# Shaping an antibody interface against a Sphingobacteriales HMA domain-containing protein

The target is an HMA domain-containing protein from Sphingobacteriales, and the sequence used here may be a single domain of it.

Target sequence: MTHQPTEPNNVLVFKTSIVNEADRQKITEVLNGHTCIEQWHIDLDDCDKVLRVVTNELSAPSIIELVNQKGYLCVELL

The binder is an antibody Fv with this starting sequence: VH: EVQLVQSGAEVKKPGSSVKVSCKASGYSFSNSLISWVRQAPGQGLEWMGEIIVIYEAAYYAQKFQGRVTITADESTSTAYMELSSLRSEDTAVYYCARTQLNPEGTLPYWGQGTLVTVSS VL: NFMLTQPHSVSESPGKTVTISCTRSSGSIGSFFVQWYQQRPGSAPTTVIYRDDERPSGVPDRFSGSIDSSSNSASLTISGLKTEDEADYYCQSYDFSIDSYVFGGGTKLTVL

Backbone model:
């Protein structure tokens, strides 16, 4: 078994207004449905409701627009 | 009840700047996404950019990057679009449009438009 | 980056149904929501469809939106046409390759 260096992940991190499980459900539909999103996670226990998205193709503004189109606030954390 | 009232028409010379205002009323301004769209005479609609008011986060179309600045003043519930280095092809009606950011529904409203004429 | 292509004009009689197409030139039409705007002469645009197929409050239910992945297009369908429907119609979607919204070229609807 050979060790290969893993491909760098493009992980984008956001502050959001996604505050509860019902909100997560609505975001799940759009984020799981997008072919350019590899993985995502939202920390509902965090005060900033941090969303992490793994993608090689989508920019931060693109993720922001997906989330905004579902009615939630979203801004990149740099 | 929700209203977007824009500033009046302007006549500008090439090389100058214009700043169009968009005053919101009837709902929370802070939970708004304000877009700016223009329409040259006899032409279609062209997206210029937007601002997420509460974060003061503005995003611009690549064509206007470096010439456009979109801002908001929460104390007056007013968004602004400033376009610099004006040319004759910037003659257009400039619209603001508001999207209420909440999960129950998005209620897009358009301002009445502001005619900006750029002539020598 | 992609273009949204609409027919330049369409016409139909009162009471009939018209469909206005909006074809995306590259990448999937399903990647981002499509909006539709109505603009009567001399007036600001108004939104008639957002999120592909949802109507804002106050828009008659004879306006409907749909997506067809096989033709890579969105459609605005107006049934029971009325003379007041005579207007320009624009589709809009998001192009993530340039991080910008894109409008279609617009369609002039004439109700004869």
């Amino acid at each position: 078994m050979t060790h290969q260096p893993t491909e760098p992940n493009n992980v984008l991190v956001f502050k959001t207004s996604i505050v509860n499980e019902a909100d997560r459900q609505k975001i799940t539909e759009v984020l799981n449905g997008h072919t350019c999103i590899e993985q995502w996670h939202i920390d509902l226990d965090d005060c900033d409701k941090v969303l992490r998205v793994v993608t090689n193709e989508l920019s931060a503004p693109s993720i922001i627009e997906l989330v905004n189109q579902k009615g939630y606030l979203c801004v990149e954390l740099l | 009840e929700v209203q977007l009232v824009q500033s009046g028409a302007e006549v500008k010379k090439p090389g100058s700047s214009v700043k169009v205002s968009c005053k919101a009323s009837g709902y929370s301004f802070s939970n708004s996404l304000i877009s700016w769209v223009r329409q040259a005479p006899g032409q279609g609609l062209e997206w210029m950019g937007e601002i997420i008011v509460i974060y003061e986060a503005a995003y611009y179309a690549q064509k206007f990057q470096g010439r456009v600045t979109i801002t908001a003043d929460e104390s007056t519930s007013t968004a602004y679009m400033e376009l610099s280095s004006l040319r004759s092809e910037d003659t257009a009606v400039y619209y603001c449009a508001r999207t209420q950011l909440n999960p129950e529904g998005t209620l897009p409203y358009w301002g009445q438009g502001t005619l900006v004429t750029v002539s020598s | 980056n992609f273009m949204l292509t609409q027919p330049h004009s369409v016409s139909e009689s009162p009471g009939k149904t018209v469909t206005i197409s909006c074809t995306r030139s590259s990448g999937s039409i399903g990647s981002f929501f499509v909006q539709w705007y109505q603009q009567r002469p001399g007036s600001a645009p108004t939104t008639v469809i957002y999120r592909d197929d949802e109507r804002p409050s106050g828009v008659p239910d004879r306006f409907s939106g749909s997506i067809d992945s096989s033709s890579n297009s969105a459609s605005l369908t107006i049934s029971g046409l009325k003379t007041e429907d005579e207007a320009d119609y624009y589709c809009q979607s998001y192009d993530f390759s340039i991080d910008s919204y894109v409008f279609g070229g617009g369609t002039k609807l004439t109700v004869l």

The site centres on a target helix running from Pro61 to Lys70, followed by the Gly71 to Leu73 loop and the strand residues Cys74 and Val75. Binder residues carry H: for the heavy chain or L: for the light chain, while target residues have no prefix. Numbering is sequential along each chain and follows no antibody scheme.

At the start, the light chain lies mainly along the helix, and the heavy chain reaches from the helix to the loop and strand. Each round makes one mutation in the working design, the best variant so far, and compares the two. Every structure and binding effect here is computed, not measured.

## CDR-L3 at the start of the helix

Round 1 makes L:p.Phe96Ser, and predicted affinity is higher. The phenylalanine rests against target Leu58, whereas serine only grazes Leu58 and Ser62. Elsewhere, H:Leu101 gains packing against Asn68. Removing a bulky ring may let the antibody settle better, and L:Ser96 is carried forward.

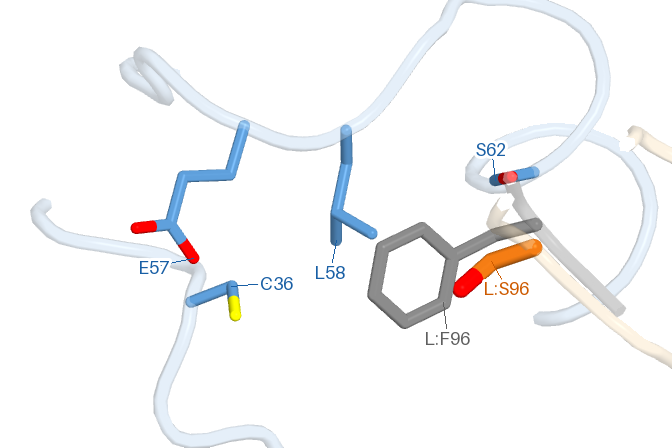
L:p.Phe96Ser near target Leu58 and Ser62, with the old side chain gray, the new one orange and target residues blue. Only one of the repeated predictions is pictured each time, with dashes for its possible hydrogen bonds; some don't hold up in repeat predictions, and the text doesn't count them.

In round 2, L:p.Tyr94Pro gives far lower predicted affinity. The tyrosine lies against target Ser62 and Glu65, but the proline variant cannot be placed reliably on the target. Proline both removes the aromatic ring and constrains the backbone, and either could be responsible. The tyrosine stays.

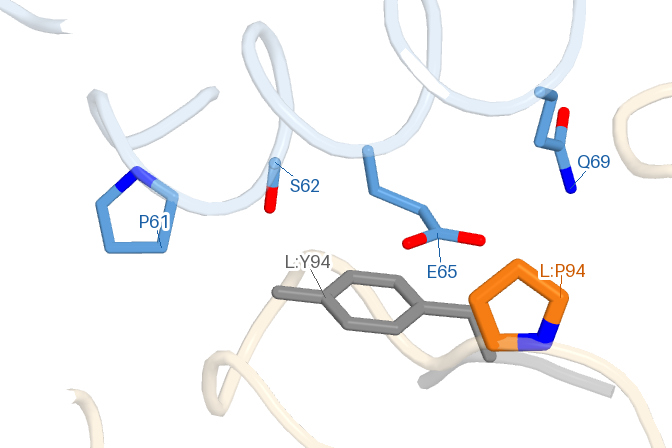
L:p.Tyr94Pro laid onto the earlier pose, with target Pro61, Ser62, Glu65 and Gln69.

## Around the end of the helix and nearby loops

Round 3 tries H:p.Leu101Val in CDR-H3, and predicted affinity is much lower. Leucine spans target Asn68 and Leu73, while valine yields no trustworthy model of the complex. A shorter side chain that branches next to the backbone may fail to reach this surface, so leucine is kept.

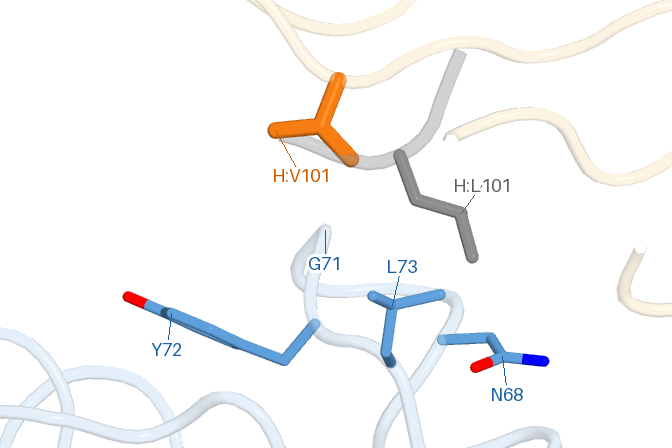
H:p.Leu101Val laid onto the earlier pose, with target Asn68, Gly71, Tyr72 and Leu73.

With H:p.Leu33Gln in round 4, predicted affinity is lower. In the working design this CDR-H1 leucine only brushes target Asn68. Glutamine forms a hydrogen bond to it, and H:Pro103 gains packing against Gly71. These gains do not explain the result, though shielding a polar amide from water can cost more than a hydrogen bond repays. The mutation is dropped.

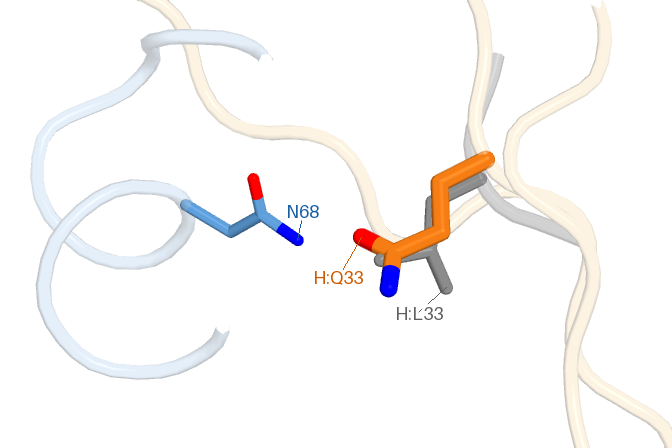
H:p.Leu33Gln beside target Asn68.

Round 5 introduces H:p.Pro103Gly, which brings higher predicted affinity. Proline leans on target Tyr72. Glycine instead uses its backbone to hydrogen-bond with Lys26 and with the backbone of Gly71, and H:Leu101 now packs against Gly71 too. Glycine has the backbone NH that proline lacks and allows more conformations, which probably helps CDR-H3 fit the target loop. H:Gly103 joins the working design.

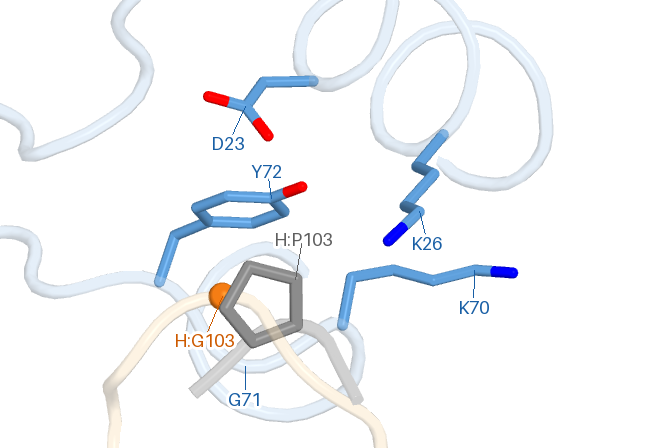
H:p.Pro103Gly among target Lys26, Lys70, Gly71 and Tyr72.

L:p.Ser31Leu, in round 6, leaves predicted affinity essentially unchanged. This CDR-L1 serine makes only glancing contact with target His34 and Leu66, while leucine packs against His34. Extra contact at this edge seems to be worth little, and serine remains.

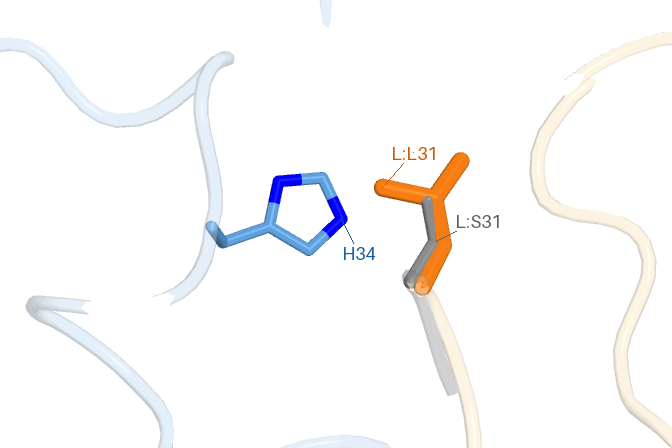
L:p.Ser31Leu beside target His34.

Round 7 tests H:p.Leu101Lys, and predicted affinity is far lower. Leucine now sits against target Asn68, Gly71 and Leu73, whereas no dependable binding arrangement emerges for lysine. Lysine has ample length, so the likely difficulty is placing a charge where a nonpolar group fits. The working design is unaltered.

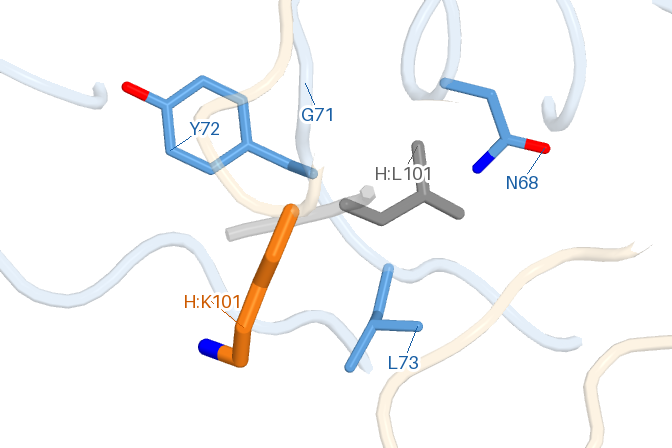
H:p.Leu101Lys laid onto the earlier pose, with target Asn68, Gly71, Tyr72 and Leu73.

In round 8, H:p.Leu101Ile lowers predicted affinity. Isoleucine keeps leucine's partners and adds target Tyr72, but H:Leu33 loses its packing against Asn68 and H:Gly103 its hydrogen bond to Lys26. Isoleucine branches next to the backbone as valine does, and may nudge its neighbours out of position. Leucine stays, its shape apparently mattering as well as its hydrophobicity.

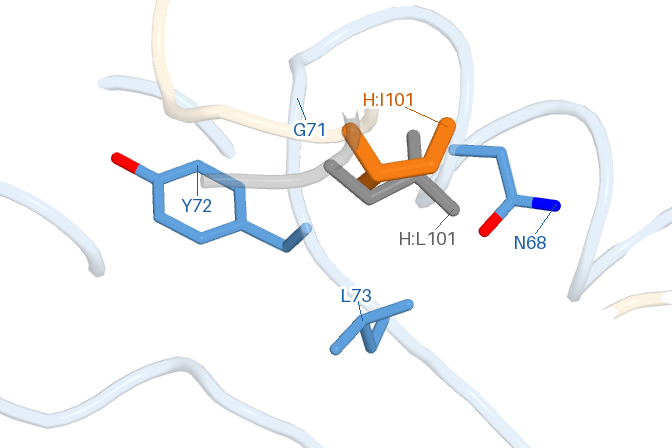
H:p.Leu101Ile with target Asn68, Gly71, Tyr72 and Leu73.

## Across the helix, loop and strand

Round 9 makes L:p.Tyr94Phe, and predicted affinity holds about level. Phenylalanine covers target Ser62 and Glu65 just as tyrosine does. Since the two differ only by a hydroxyl, that group appears to contribute little. With no clear gain, the working design retains tyrosine.

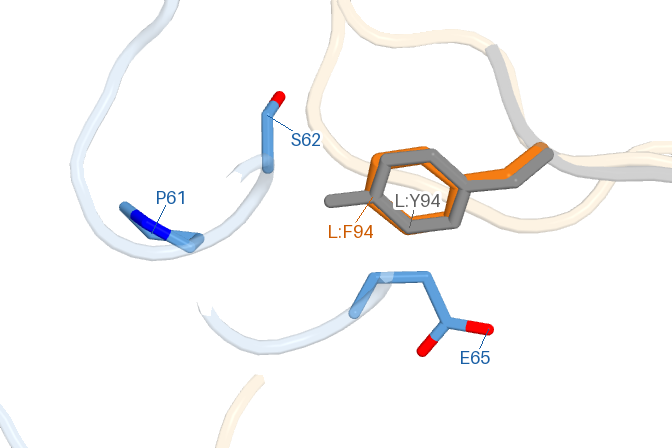
L:p.Tyr94Phe with target Pro61, Ser62 and Glu65.

After H:p.Gly103Asn in round 10, predicted affinity is lower. Glycine's backbone bonds to target Lys26 and Gly71 disappear, and asparagine finds no lasting contact of its own. L:Phe33 also loses its backbone hydrogen bond to Gln69. Asparagine has a backbone NH too, so glycine's advantage probably also involves its small size or flexibility. Glycine is kept.

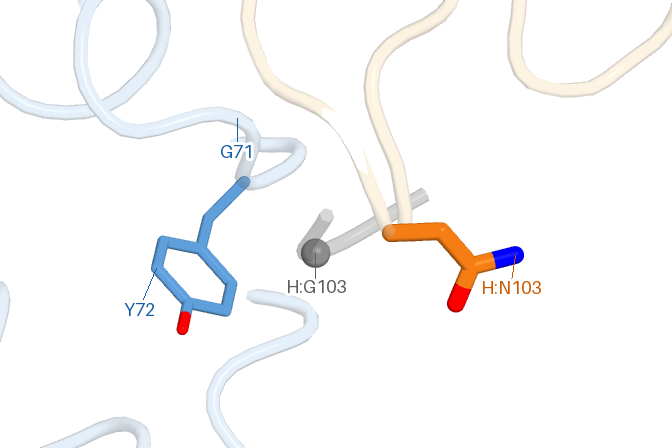
H:p.Gly103Asn beside target Gly71 and Tyr72.

Round 11 brings H:p.Tyr55Leu in CDR-H2, with much lower predicted affinity. Tyrosine stretches over target Leu73, Cys74 and Val75. Leucine misses Cys74, and H:Tyr59 comes away from Pro61. A broad, flat ring seems to suit this strand better than a smaller branched group, and tyrosine remains.

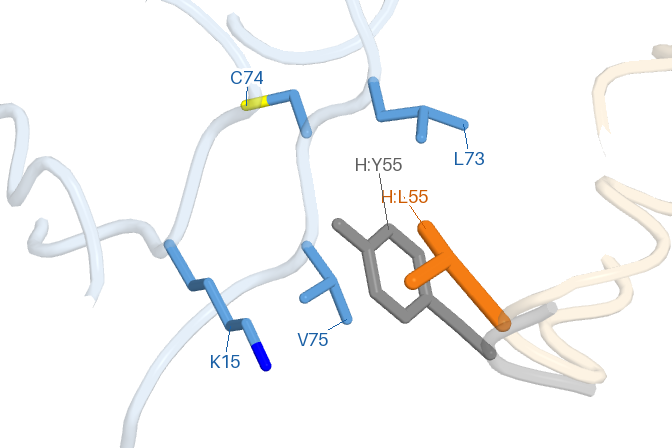
H:p.Tyr55Leu with target Lys15, Leu73, Cys74 and Val75.

## Along the face of the helix

In round 12, L:p.Tyr94Leu results in lower predicted affinity. Leucine still meets target Ser62 and Glu65, yet L:Phe32 loses its packing against Glu65 and L:Phe33 its backbone hydrogen bond to Gln69. The ring at L:94 may therefore help position CDR-L1 as well as touch the target. The mutation is set aside.

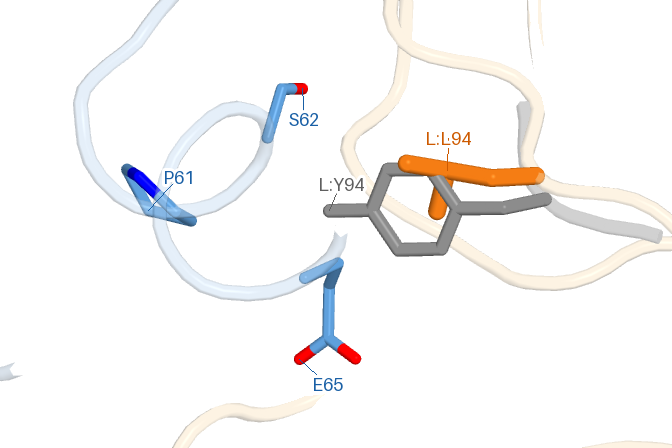
L:p.Tyr94Leu with target Pro61, Ser62 and Glu65.

Round 13 tries L:p.Tyr94Met, and predicted affinity falls far lower. Methionine keeps the contact with target Glu65 but gives up Ser62, so tyrosine stays. Of the replacements tried here, only phenylalanine matches it, which suggests that a rigid aromatic surface is the useful feature.

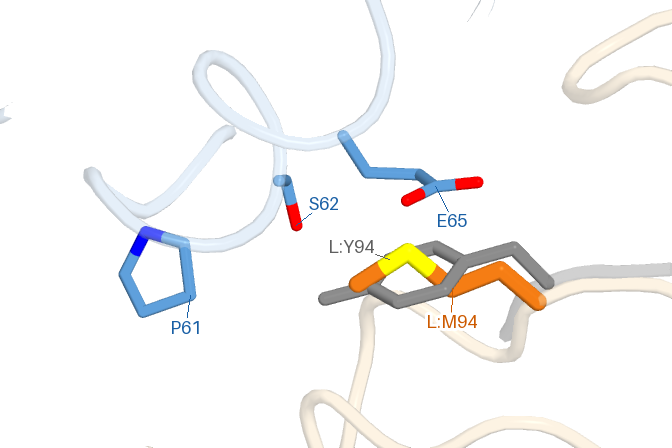
L:p.Tyr94Met with target Pro61, Ser62 and Glu65.

With L:p.Phe33Trp in round 14, predicted affinity is sharply lower. Both rings lie against target Gln69 and Lys70, but the tryptophan variant lacks the backbone hydrogen bond to Gln69. The larger ring may shift the backbone out of bonding position. Phenylalanine is retained.

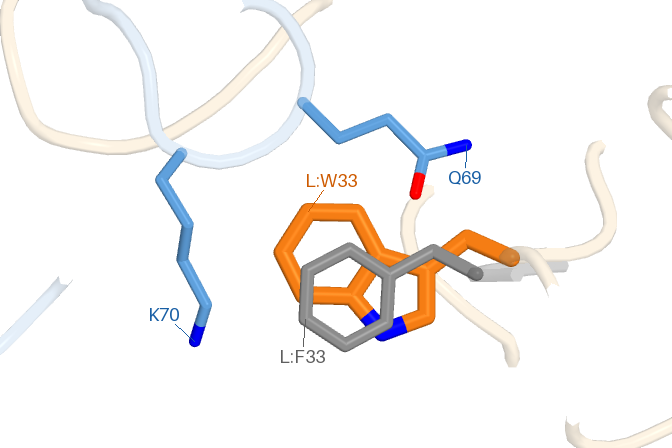
L:p.Phe33Trp beside target Gln69 and Lys70.

Round 15 makes L:p.Tyr101Lys in CDR-L3, and predicted affinity is higher. Tyrosine packs against target Glu65 and hydrogen-bonds to it, while lysine scarcely reaches it, so direct contacts do not account for the gain. Charge might: Glu65 lies close to the binder's H:Glu50, and a nearby positive group could ease their repulsion without forming a salt bridge. L:Lys101 enters the working design.

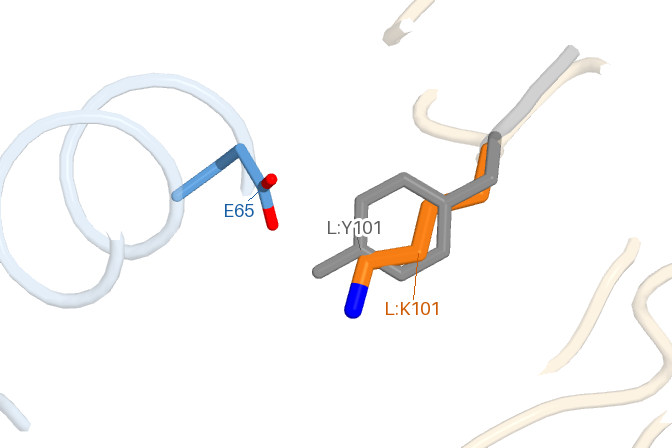
L:p.Tyr101Lys beside target Glu65.

In round 16, H:p.Tyr59Phe leads to far lower predicted affinity. This CDR-H2 tyrosine rests on target Pro61. Phenylalanine touches both Pro61 and Ser62, but with the antibody in a different pose. No hydrogen bond from the hydroxyl to the target is evident, so the contacts leave the size of the loss unexplained. Tyrosine is kept.

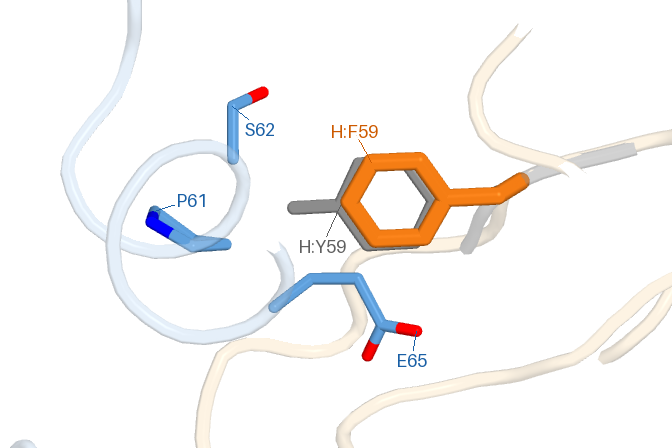
H:p.Tyr59Phe with target Pro61, Ser62 and Glu65, the old binder laid onto the new pose.

## The whole interface

The best design of the series carries H:p.Pro103Gly/L:p.Phe96Ser/L:p.Tyr101Lys. Its predicted affinity is far higher than that of the start, and its interface is modelled with confidence.

Final sequence: VH: EVQLVQSGAEVKKPGSSVKVSCKASGYSFSNSLISWVRQAPGQGLEWMGEIIVIYEAAYYAQKFQGRVTITADESTSTAYMELSSLRSEDTAVYYCARTQLNGEGTLPYWGQGTLVTVSS VL: NFMLTQPHSVSESPGKTVTISCTRSSGSIGSFFVQWYQQRPGSAPTTVIYRDDERPSGVPDRFSGSIDSSSNSASLTISGLKTEDEADYYCQSYDSSIDSKVFGGGTKLTVL

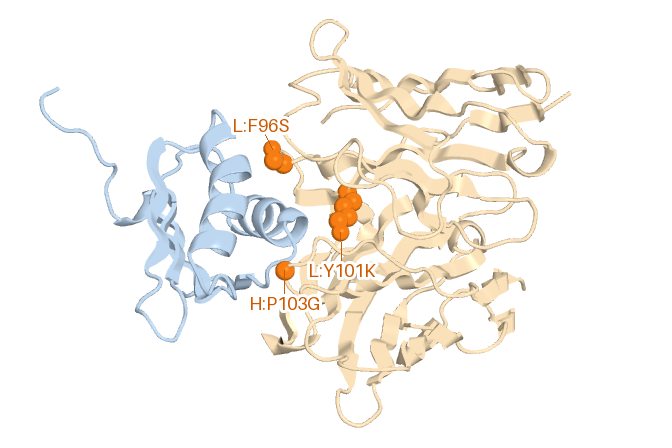
The final complex, with the target pale blue, the binder pale orange and side chains that differ from the start as orange spheres.

At the target's loop and strand, the predictions favor a close backbone fit supported by well-shaped side chains. H:Asn102 and H:Gly103 bond to the backbone of Gly71, and glycine does better at H:103 than proline or asparagine. H:101 prefers leucine against Asn68, Gly71 and Leu73, and H:55 prefers tyrosine, which in the final model spans Lys15 and Leu73 to Val75.

Along the helix, they favor tyrosine or phenylalanine at L:94, phenylalanine at L:33 and tyrosine at H:59, with a small serine at L:96 and a positive lysine at L:101 near Glu65. L:Phe32 also packs against Glu65 and Leu66, L:Arg51 bonds to the Gln69 backbone, and L:Asp99 bonds to Ser59 and Ser62, although no round tests these positions.

The predictions argue against lysine or a beta-branched residue at H:101, against losing the aromatic ring at H:55 or L:94, and against enlarging it at L:33. They also disfavor glutamine at H:33 and removal of the hydroxyl at H:59. On this target, they tend to reward keeping the backbone hydrogen bonds in place more than adding side-chain contact.